The target is an ArsC family reductase from Betaproteobacteria.

Target sequence: MPSVTLYSIPNCDTMKKARAWLAEHPLDVVFHDYKKQGVSPELIQGWLALGATLDTLLNRKGTTWRKLDDASRAQAEQPDGAVALMVAQPSLIKRPVLVCDGQVLVGFSDASYQAFFAGRL

Starting nanobody, numbered sequentially along the chain: QVQLQESGGGLVQPGGSLRLSCAASGFTVDDYSMSWVRQAPGEGREWVSSISSGGSSTYYADSVKGRFTIARDNVKNTLYLLMDSLKSDDTAVYYCARADSETFKRSWGQGTQVTVSS

Predicted structure:
Amino acid sequence: MPSVTLYSIPNCDTMKKARAWLAEHPLDVVFHDYKKQGVSPELIQGWLALGATLDTLLNRKGTTWRKLDDASRAQAEQPDGAVALMVAQPSLIKRPVLVCDGQVLVGFSDASYQAFFAGRL
Amino acid sequence: QVQLQESGGGLVQPGGSLRLSCAASGFTVDDYSMSWVRQAPGEGREWVSSISSGGSSTYYADSVKGRFTIARDNVKNTLYLLMDSLKSDDTAVYYCARADSETFKRSWGQGTQVTVSS
Repeated sequence: MPSVTLYSIPNCDTMKKARAWLAEHPLDVVFHDYKKQGVSPELIQGWLALGATLDTLLNRKGTTWRKLDDASRAQAEQPDGAVALMVAQPSLIKRPVLVCDGQVLVGFSDASYQAFFAGRL
Repeated sequence: QVQLQESGGGLVQPGGSLRLSCAASGFTVDDYSMSWVRQAPGEGREWVSSISSGGSSTYYADSVKGRFTIARDNVKNTLYLLMDSLKSDDTAVYYCARADSETFKRSWGQGTQVTVSS
């Protein structure tokens, strides 16, 4: 049974949808609550090494982003700056982040999960 | 109440070195992500460097990598920026900043002027 790690804050709508989808399939799911457990720079670098990009990880559409000052938003334009910002403010990370079999998927849609898990179930 | 006071700026020749200090009060520096940000005349603020809470990770803008070092002294509750190989492009007012996870804004100091000129 494939092992899946799902990274998010709890109780957001996309997280609930992702967990419901995963529960309907033969998958061993581990949840990492990055609000409680934190986000290390090593975790972010691990996602990047698996193929995520800073642009896909950084949530520019959420309330946390809109509340940042201009200097913080400009900081996100540089790689180290974006990592520093996400470590300091984990709510800036798009949710959920899924890791399975050394591959990463950011965000949830039924179509993206169907495509990602094709041939893995 | 949160206060940040920068010092250590001045006039220096290209290739020279400076150490900036940021004395903090009203909070413990080690508990927060701390940053240096600079502003040249007529320009927006430019992020320079950050250090994570607990100090395990340091981050640098591409323009200063290999030349600047961010550090903290938990006994003195003070943040530092060690600047080496200074260039005219480094001329700016340098600000110390603390990230605030509750308000999503930074607390800022008053700044210290660094001028790199021959």

All structures here, and all gains, losses and ties in affinity, are computed rather than measured.

What does A99Y, in the binder's CDR3, do?

Prediction: Expected affinity rises sharply, and this design becomes the parent for the next swap. Ala99 has no steady contact, whereas Tyr99 packs against target Leu68, Ala88 and Gln89 and hydrogen-bonds to Gln89, probably filling an empty space. Nearby, binder Phe104 gains contact with target Leu68, while binder Ser101 and Arg106 gain backbone hydrogen bonds to target Gln89 and Asp69, respectively.

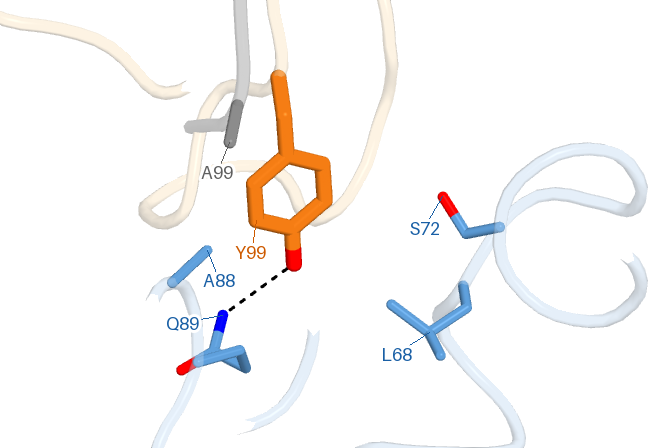
A99Y, with the old side chain gray, the new one orange, and target Leu68, Ser72, Ala88 and Gln89 blue. In every panel, a dashed line is a polar contact in that particular model; the text counts only contacts that most of the models share.

How does another CDR3 tyrosine, R106Y, fare?

Prediction: It is expected to hurt badly. Arg106 hydrogen-bonds to Ser72 and Gln75 on a target helix, and a rigid ring may be unable to do the same. The variant cannot be placed reliably on the target.

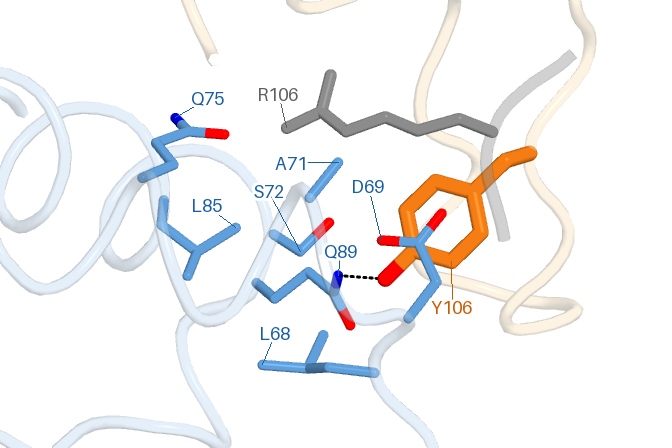
R106Y beside target Asp69, Ser72 and Gln75.

What if Y99I replaces the ring with a branched side chain?

Prediction: Modelled affinity falls steeply. No dependable complex emerges, but isoleucine lacks both the reach and the hydroxyl that Tyr99 offers the target.

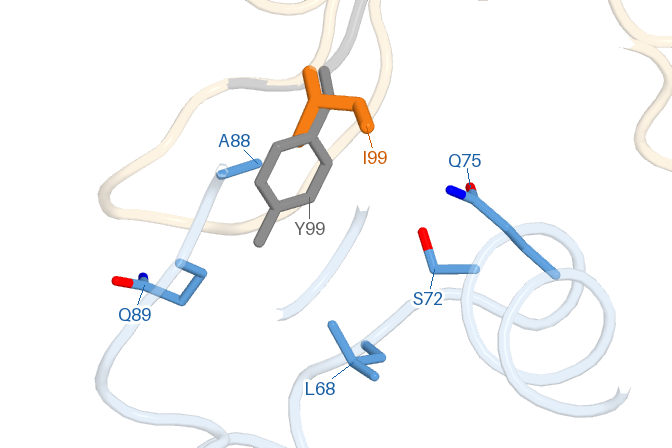
Y99I beside target Leu68, Ala88 and Gln89.

And a polar side chain there, Y99N?

Prediction: This too is expected to reduce affinity greatly. The binding geometry is uncertain. Asparagine can hydrogen-bond, but is probably too small to replace the ring's packing.

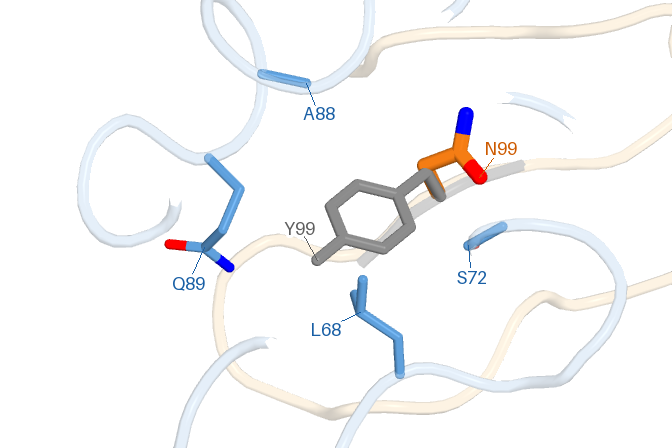
Y99N overlaid on the parent's pose, with target Leu68, Ala88 and Gln89.

What happens when K105R exchanges one positive CDR3 residue for another?

Prediction: Expected affinity is essentially unchanged, and the parent stays. Lys105 hydrogen-bonds to the backbone of target Lys67, while Arg105 only grazes target Asp69, so that bond seems dispensable.

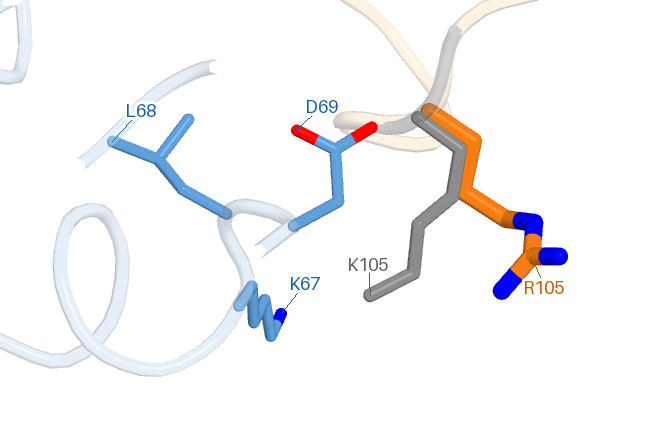
K105R near target Lys67, Leu68 and Asp69.

What about reversing the charge with K105D?

Prediction: The swap is expected to hurt. Asp105 finds no lasting partner, binder Phe104 loses target Leu68, and binder Arg106 loses its backbone bond to target Asp69. Since arginine is tolerated, repulsion from Asp69 is a plausible cause.

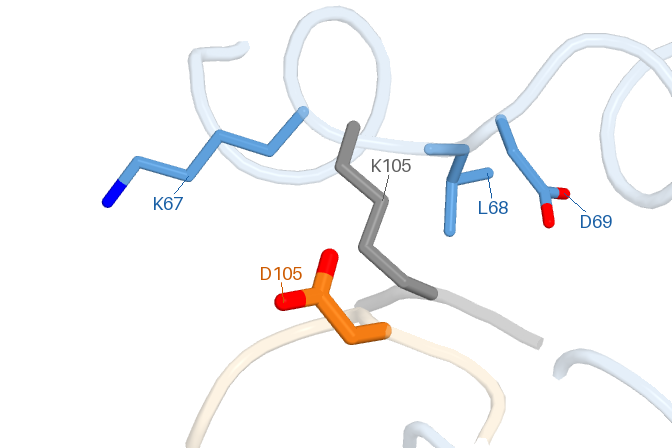
K105D near target Lys67, Leu68 and Asp69.

How does S50K/R106P, spanning CDR2 and CDR3, compare?

Prediction: Computed affinity drops far below the parent's, with no trustworthy pose. In the parent, binder Ser50 lightly touches target Gln75 and Ala84. Lysine might crowd that spot, and proline cannot supply arginine's side-chain hydrogen bonds, but the effects cannot be separated.

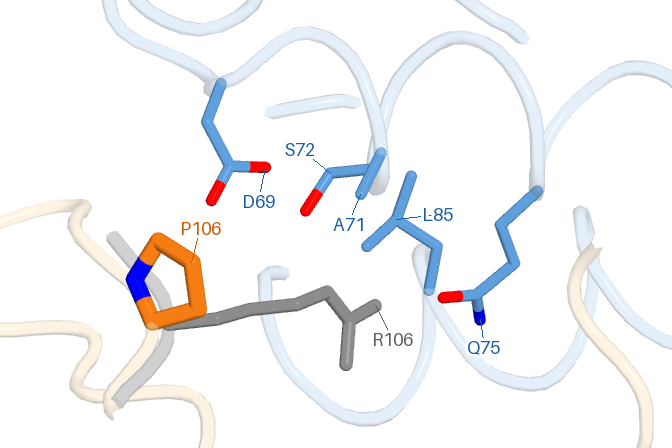
R106P overlaid on the parent's pose, with target Asp69, Ser72 and Gln75.

What follows from removing a CDR2 hydroxyl with Y59F?

Prediction: A large loss of affinity is expected. Tyr59 rests on target Asp80, Val83 and Ala84, whereas Phe59 meets target Pro41, Ala84 and Val87. Binder Tyr99 also loses its hydrogen bond to target Gln89, suggesting a shift that carries into CDR3.

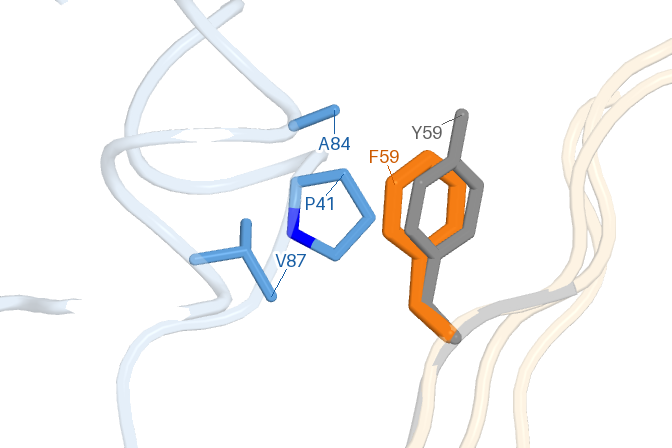
Y59F with the parent overlaid on the new pose, near target Pro41, Ala84 and Val87.

What does R106K, which keeps the positive charge, do?

Prediction: It is expected to reduce affinity strongly. Lys106 keeps a hydrogen bond to target Gln75 but not those to Ser72 and Asp69. Binder Tyr99 loses its bond to target Gln89, and binder Phe104 its contact with target Leu68. Arginine's branched, hydrogen-bonding tip appears to matter beyond its charge.

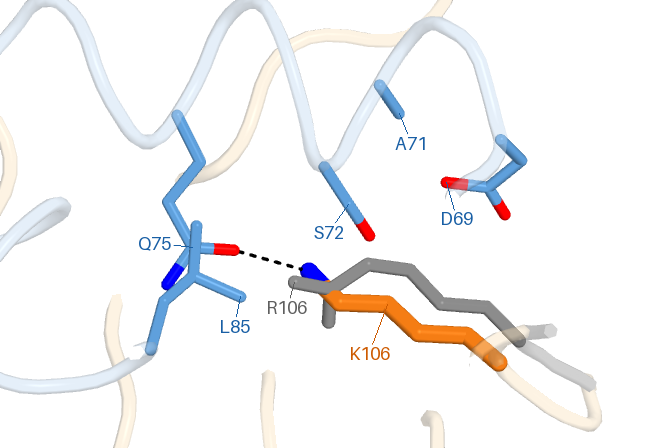
R106K beside target Asp69, Ser72 and Gln75.

What if Y59R puts a positive charge in CDR2?

Prediction: Modelled affinity falls a long way. Although target Asp80 is nearby, no convincing complex forms. The ring's packing against nonpolar target Val83 and Ala84 is probably worth more than a possible salt bridge.

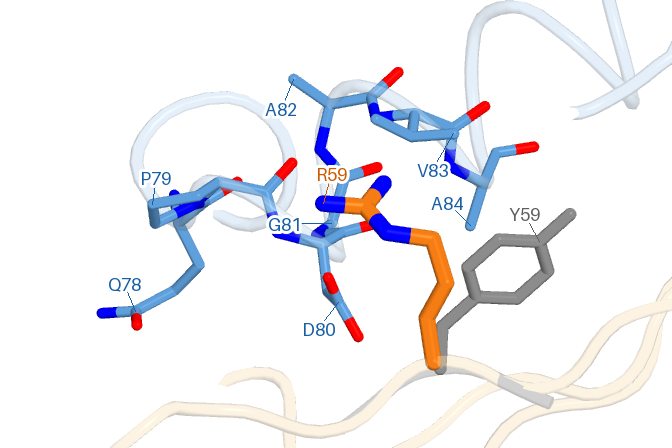
Y59R overlaid on the parent's pose, with target Asp80, Val83 and Ala84.

How does CDR1 respond to S33V?

Prediction: The swap is expected to hurt considerably. Ser33 just brushes target Ala88, and Val33 packs against it. These contacts do not explain the loss.

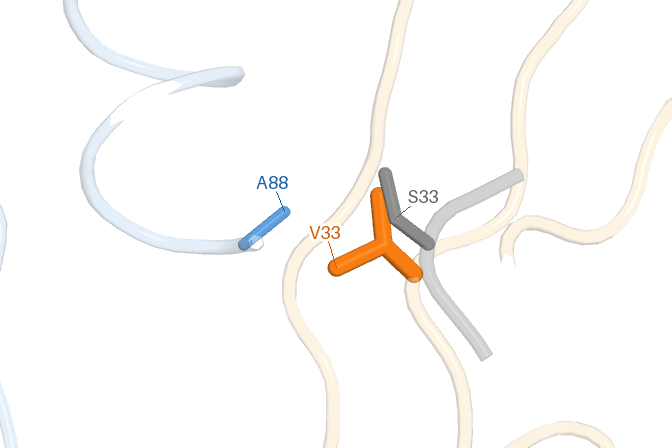
S33V next to target Ala88.

What comes of exchanging two tyrosines in Y59K/Y99Q?

Prediction: Expected affinity plunges, and the binder's placement is unresolved. Flexible polar chains replace the rings that lie against target Val83 and Ala84, and against target Leu68 and Ala88. Either swap, or both, could be responsible.

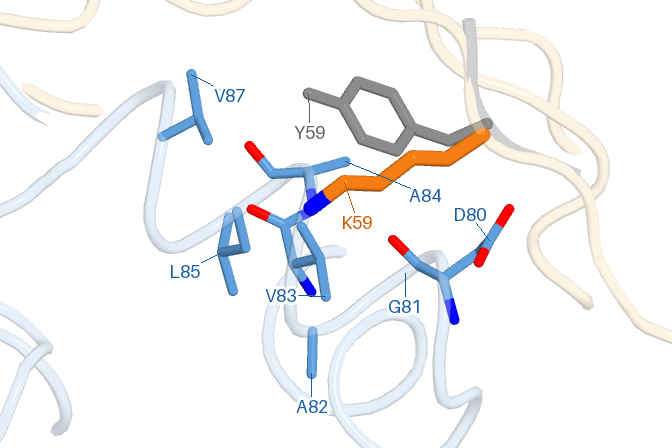
Y59K overlaid on the parent's pose, with target Asp80, Val83 and Ala84.

What about shortening a CDR3 side chain with F104A?

Prediction: It is expected to enhance affinity, making A99Y/F104A the parent. Phe104 contacts target Thr64, Lys67, Leu68 and Gln89, while Ala104 keeps only Lys67 and Leu68. Lost contacts do not explain a gain, but a small residue may let the loop settle more easily against this largely polar patch.

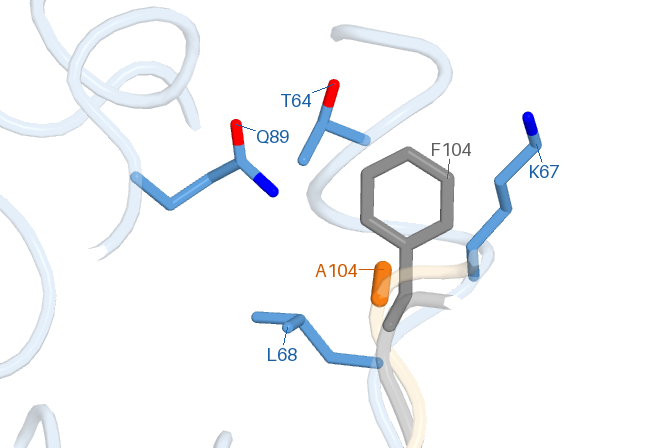
F104A among target Thr64, Lys67, Leu68 and Gln89.

Where does an intermediate size, A104L, land?

Prediction: Computed affinity is far lower than the new parent's. The pose is unreliable, though branched leucine may fit poorly where alanine meets target Lys67 and Leu68.

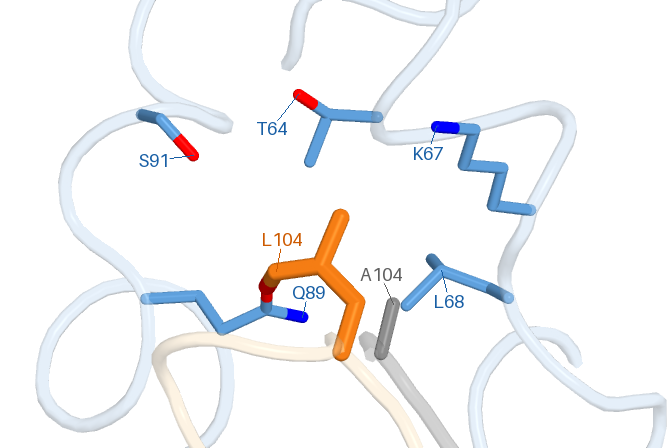
A104L among target Thr64, Lys67, Leu68 and Gln89.

What does Y99I do on this parent?

Prediction: Again it is expected to hurt greatly. Ile99 touches target Ala88 and Gln89 but loses Leu68 and the hydrogen bond to Gln89. Binder Tyr59, Ser101 and Ala104 also lose contacts with target Pro41, Gln89 and Lys67, respectively, although binder Ser33 gains packing against target Ala88. Tyr99 seems to support the interface well beyond its own contacts.

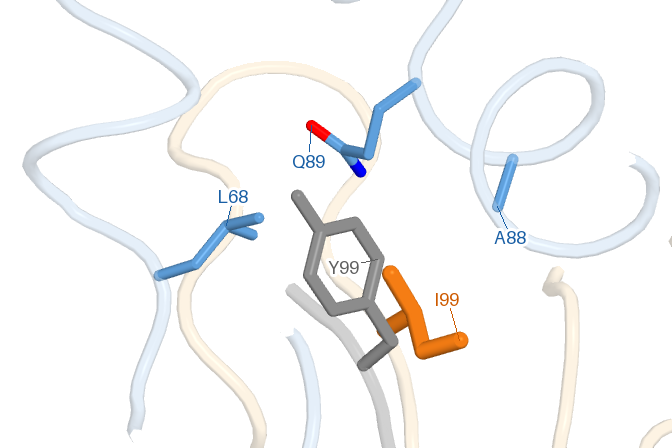
Y99I near target Leu68, Ala88 and Gln89.

And the largest side chain, with A104W?

Prediction: Modelled affinity falls heavily. Trp104 reaches target Thr64, Lys67 and Gln89 but gives up Leu68, and its bulk may displace the loop.

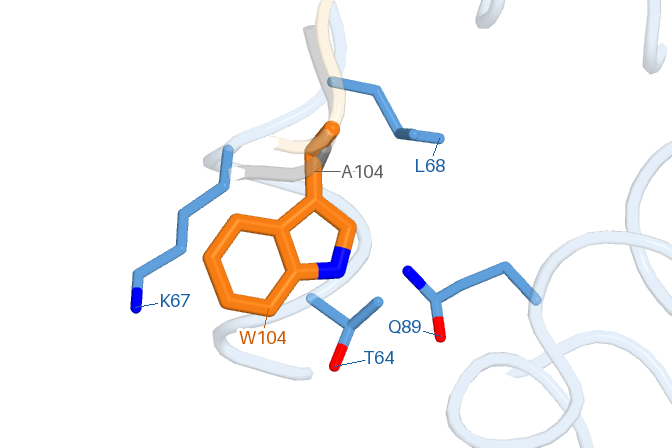
A104W among target Thr64, Lys67, Leu68 and Gln89.

How does S57L/Y99T, changing CDR2 and CDR3 together, fare?

Prediction: The pair is expected to reduce affinity severely, and yields no credible pose. Binder Ser57 only skims target Pro41 in the parent. Losing Tyr99 is the likely problem, given its other replacements, but leucine's own effect is unknown.

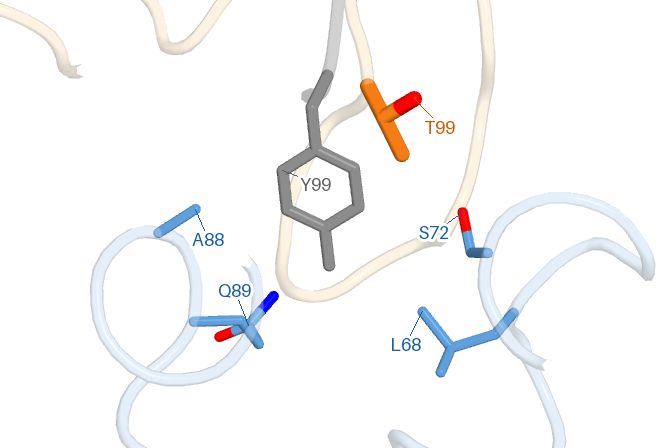
Y99T overlaid on the parent's pose, with target Leu68, Ala88 and Gln89.

What if Y59L trades the CDR2 ring for an aliphatic chain?

Prediction: Expected affinity drops sharply. Tyr59 lies against target Pro41, Asp80, Val83 and Ala84, whereas the variant sits differently, with Leu59 on target Gly46 and Leu50. Hydrophobicity alone seems insufficient to hold the original arrangement.

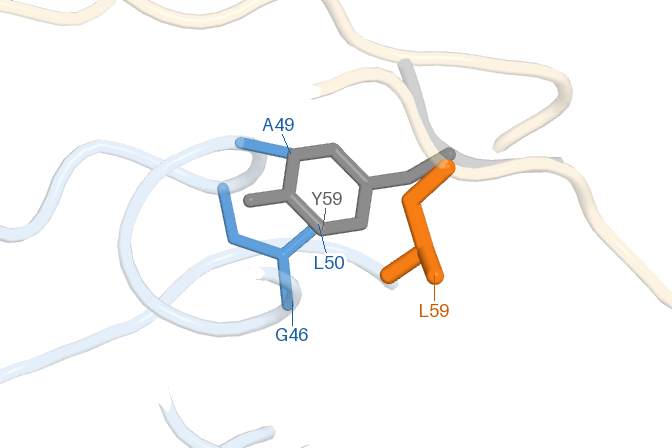
Y59L with the parent overlaid on the new pose, near target Gly46, Ala49 and Leu50.

What does the CDR2 pair S57Y/Y59F do?

Prediction: It is expected to help, and both swaps are kept. Tyr57 packs against target Ser40 and Pro41, where serine hardly reached Pro41. Phe59 retains the target partners of Tyr59 and adds Val87. Y59F alone is predicted to hurt badly on the earlier parent, so its effect may depend on Tyr57 or Ala104, and neither new swap can take sole credit.

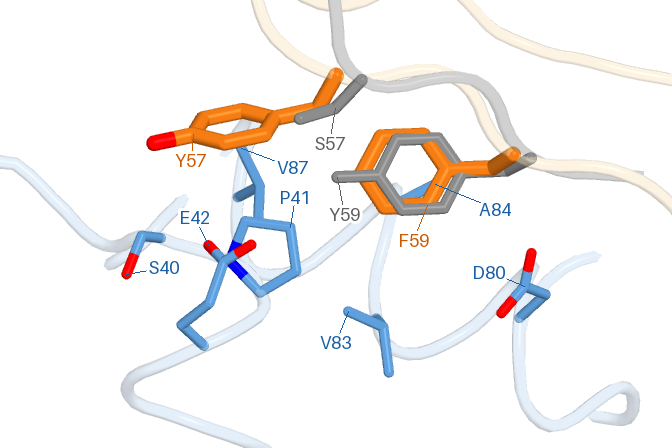
S57Y/Y59F with target Ser40, Pro41, Asp80, Val83, Ala84 and Val87.

The best design overall carries S57Y/Y59F/A99Y/F104A. Its interface is modelled with confidence, and its predicted affinity is far above the starting nanobody's.

Final sequence: QVQLQESGGGLVQPGGSLRLSCAASGFTVDDYSMSWVRQAPGEGREWVSSISSGGSYTFYADSVKGRFTIARDNVKNTLYLLMDSLKSDDTAVYYCARYDSETAKRSWGQGTQVTVSS

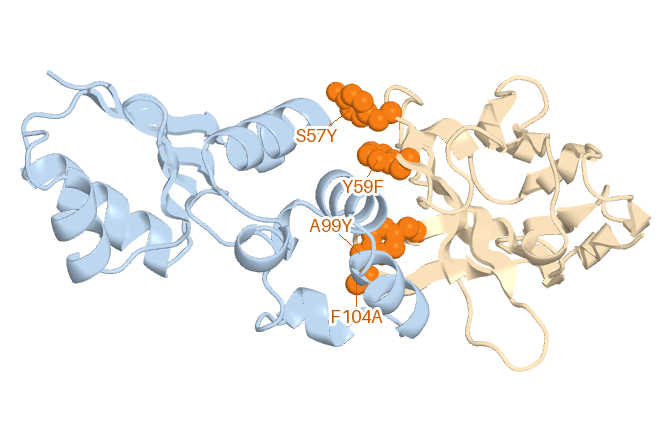
The final complex, with the target pale blue, the binder pale orange and side chains that differ from the start as orange spheres.

In CDR3, the predictions favor tyrosine at binder position 99, spanning target Leu68, Ala88 and Gln89, and arginine at 106, hydrogen-bonding to target Ser72 and Gln75. They prefer a small alanine at binder position 104 and accept lysine or arginine at 105. In CDR2 they favor an aromatic ring at 59 against the target helix bearing Val83 and Ala84, with phenylalanine doing well only in the design that also has Tyr57 and Ala104.

The binder's framework contributes too, although no swap tests it. Trp47 lies against target Gln75, Gln78, Asp80 and Gly81, and binder Lys65 forms a salt bridge with target Asp80. Binder Tyr60 and Asp62 make backbone hydrogen bonds to target Asp80 and Gln78, respectively.

On the binder, the predictions argue against replacing Tyr99 or Arg106, and against bulk at 104, negative charge at 105, a nonaromatic residue at 59 and valine at 33. They appear to reward fit over sheer contact, since Val33 and Trp104 both add packing yet lower predicted affinity.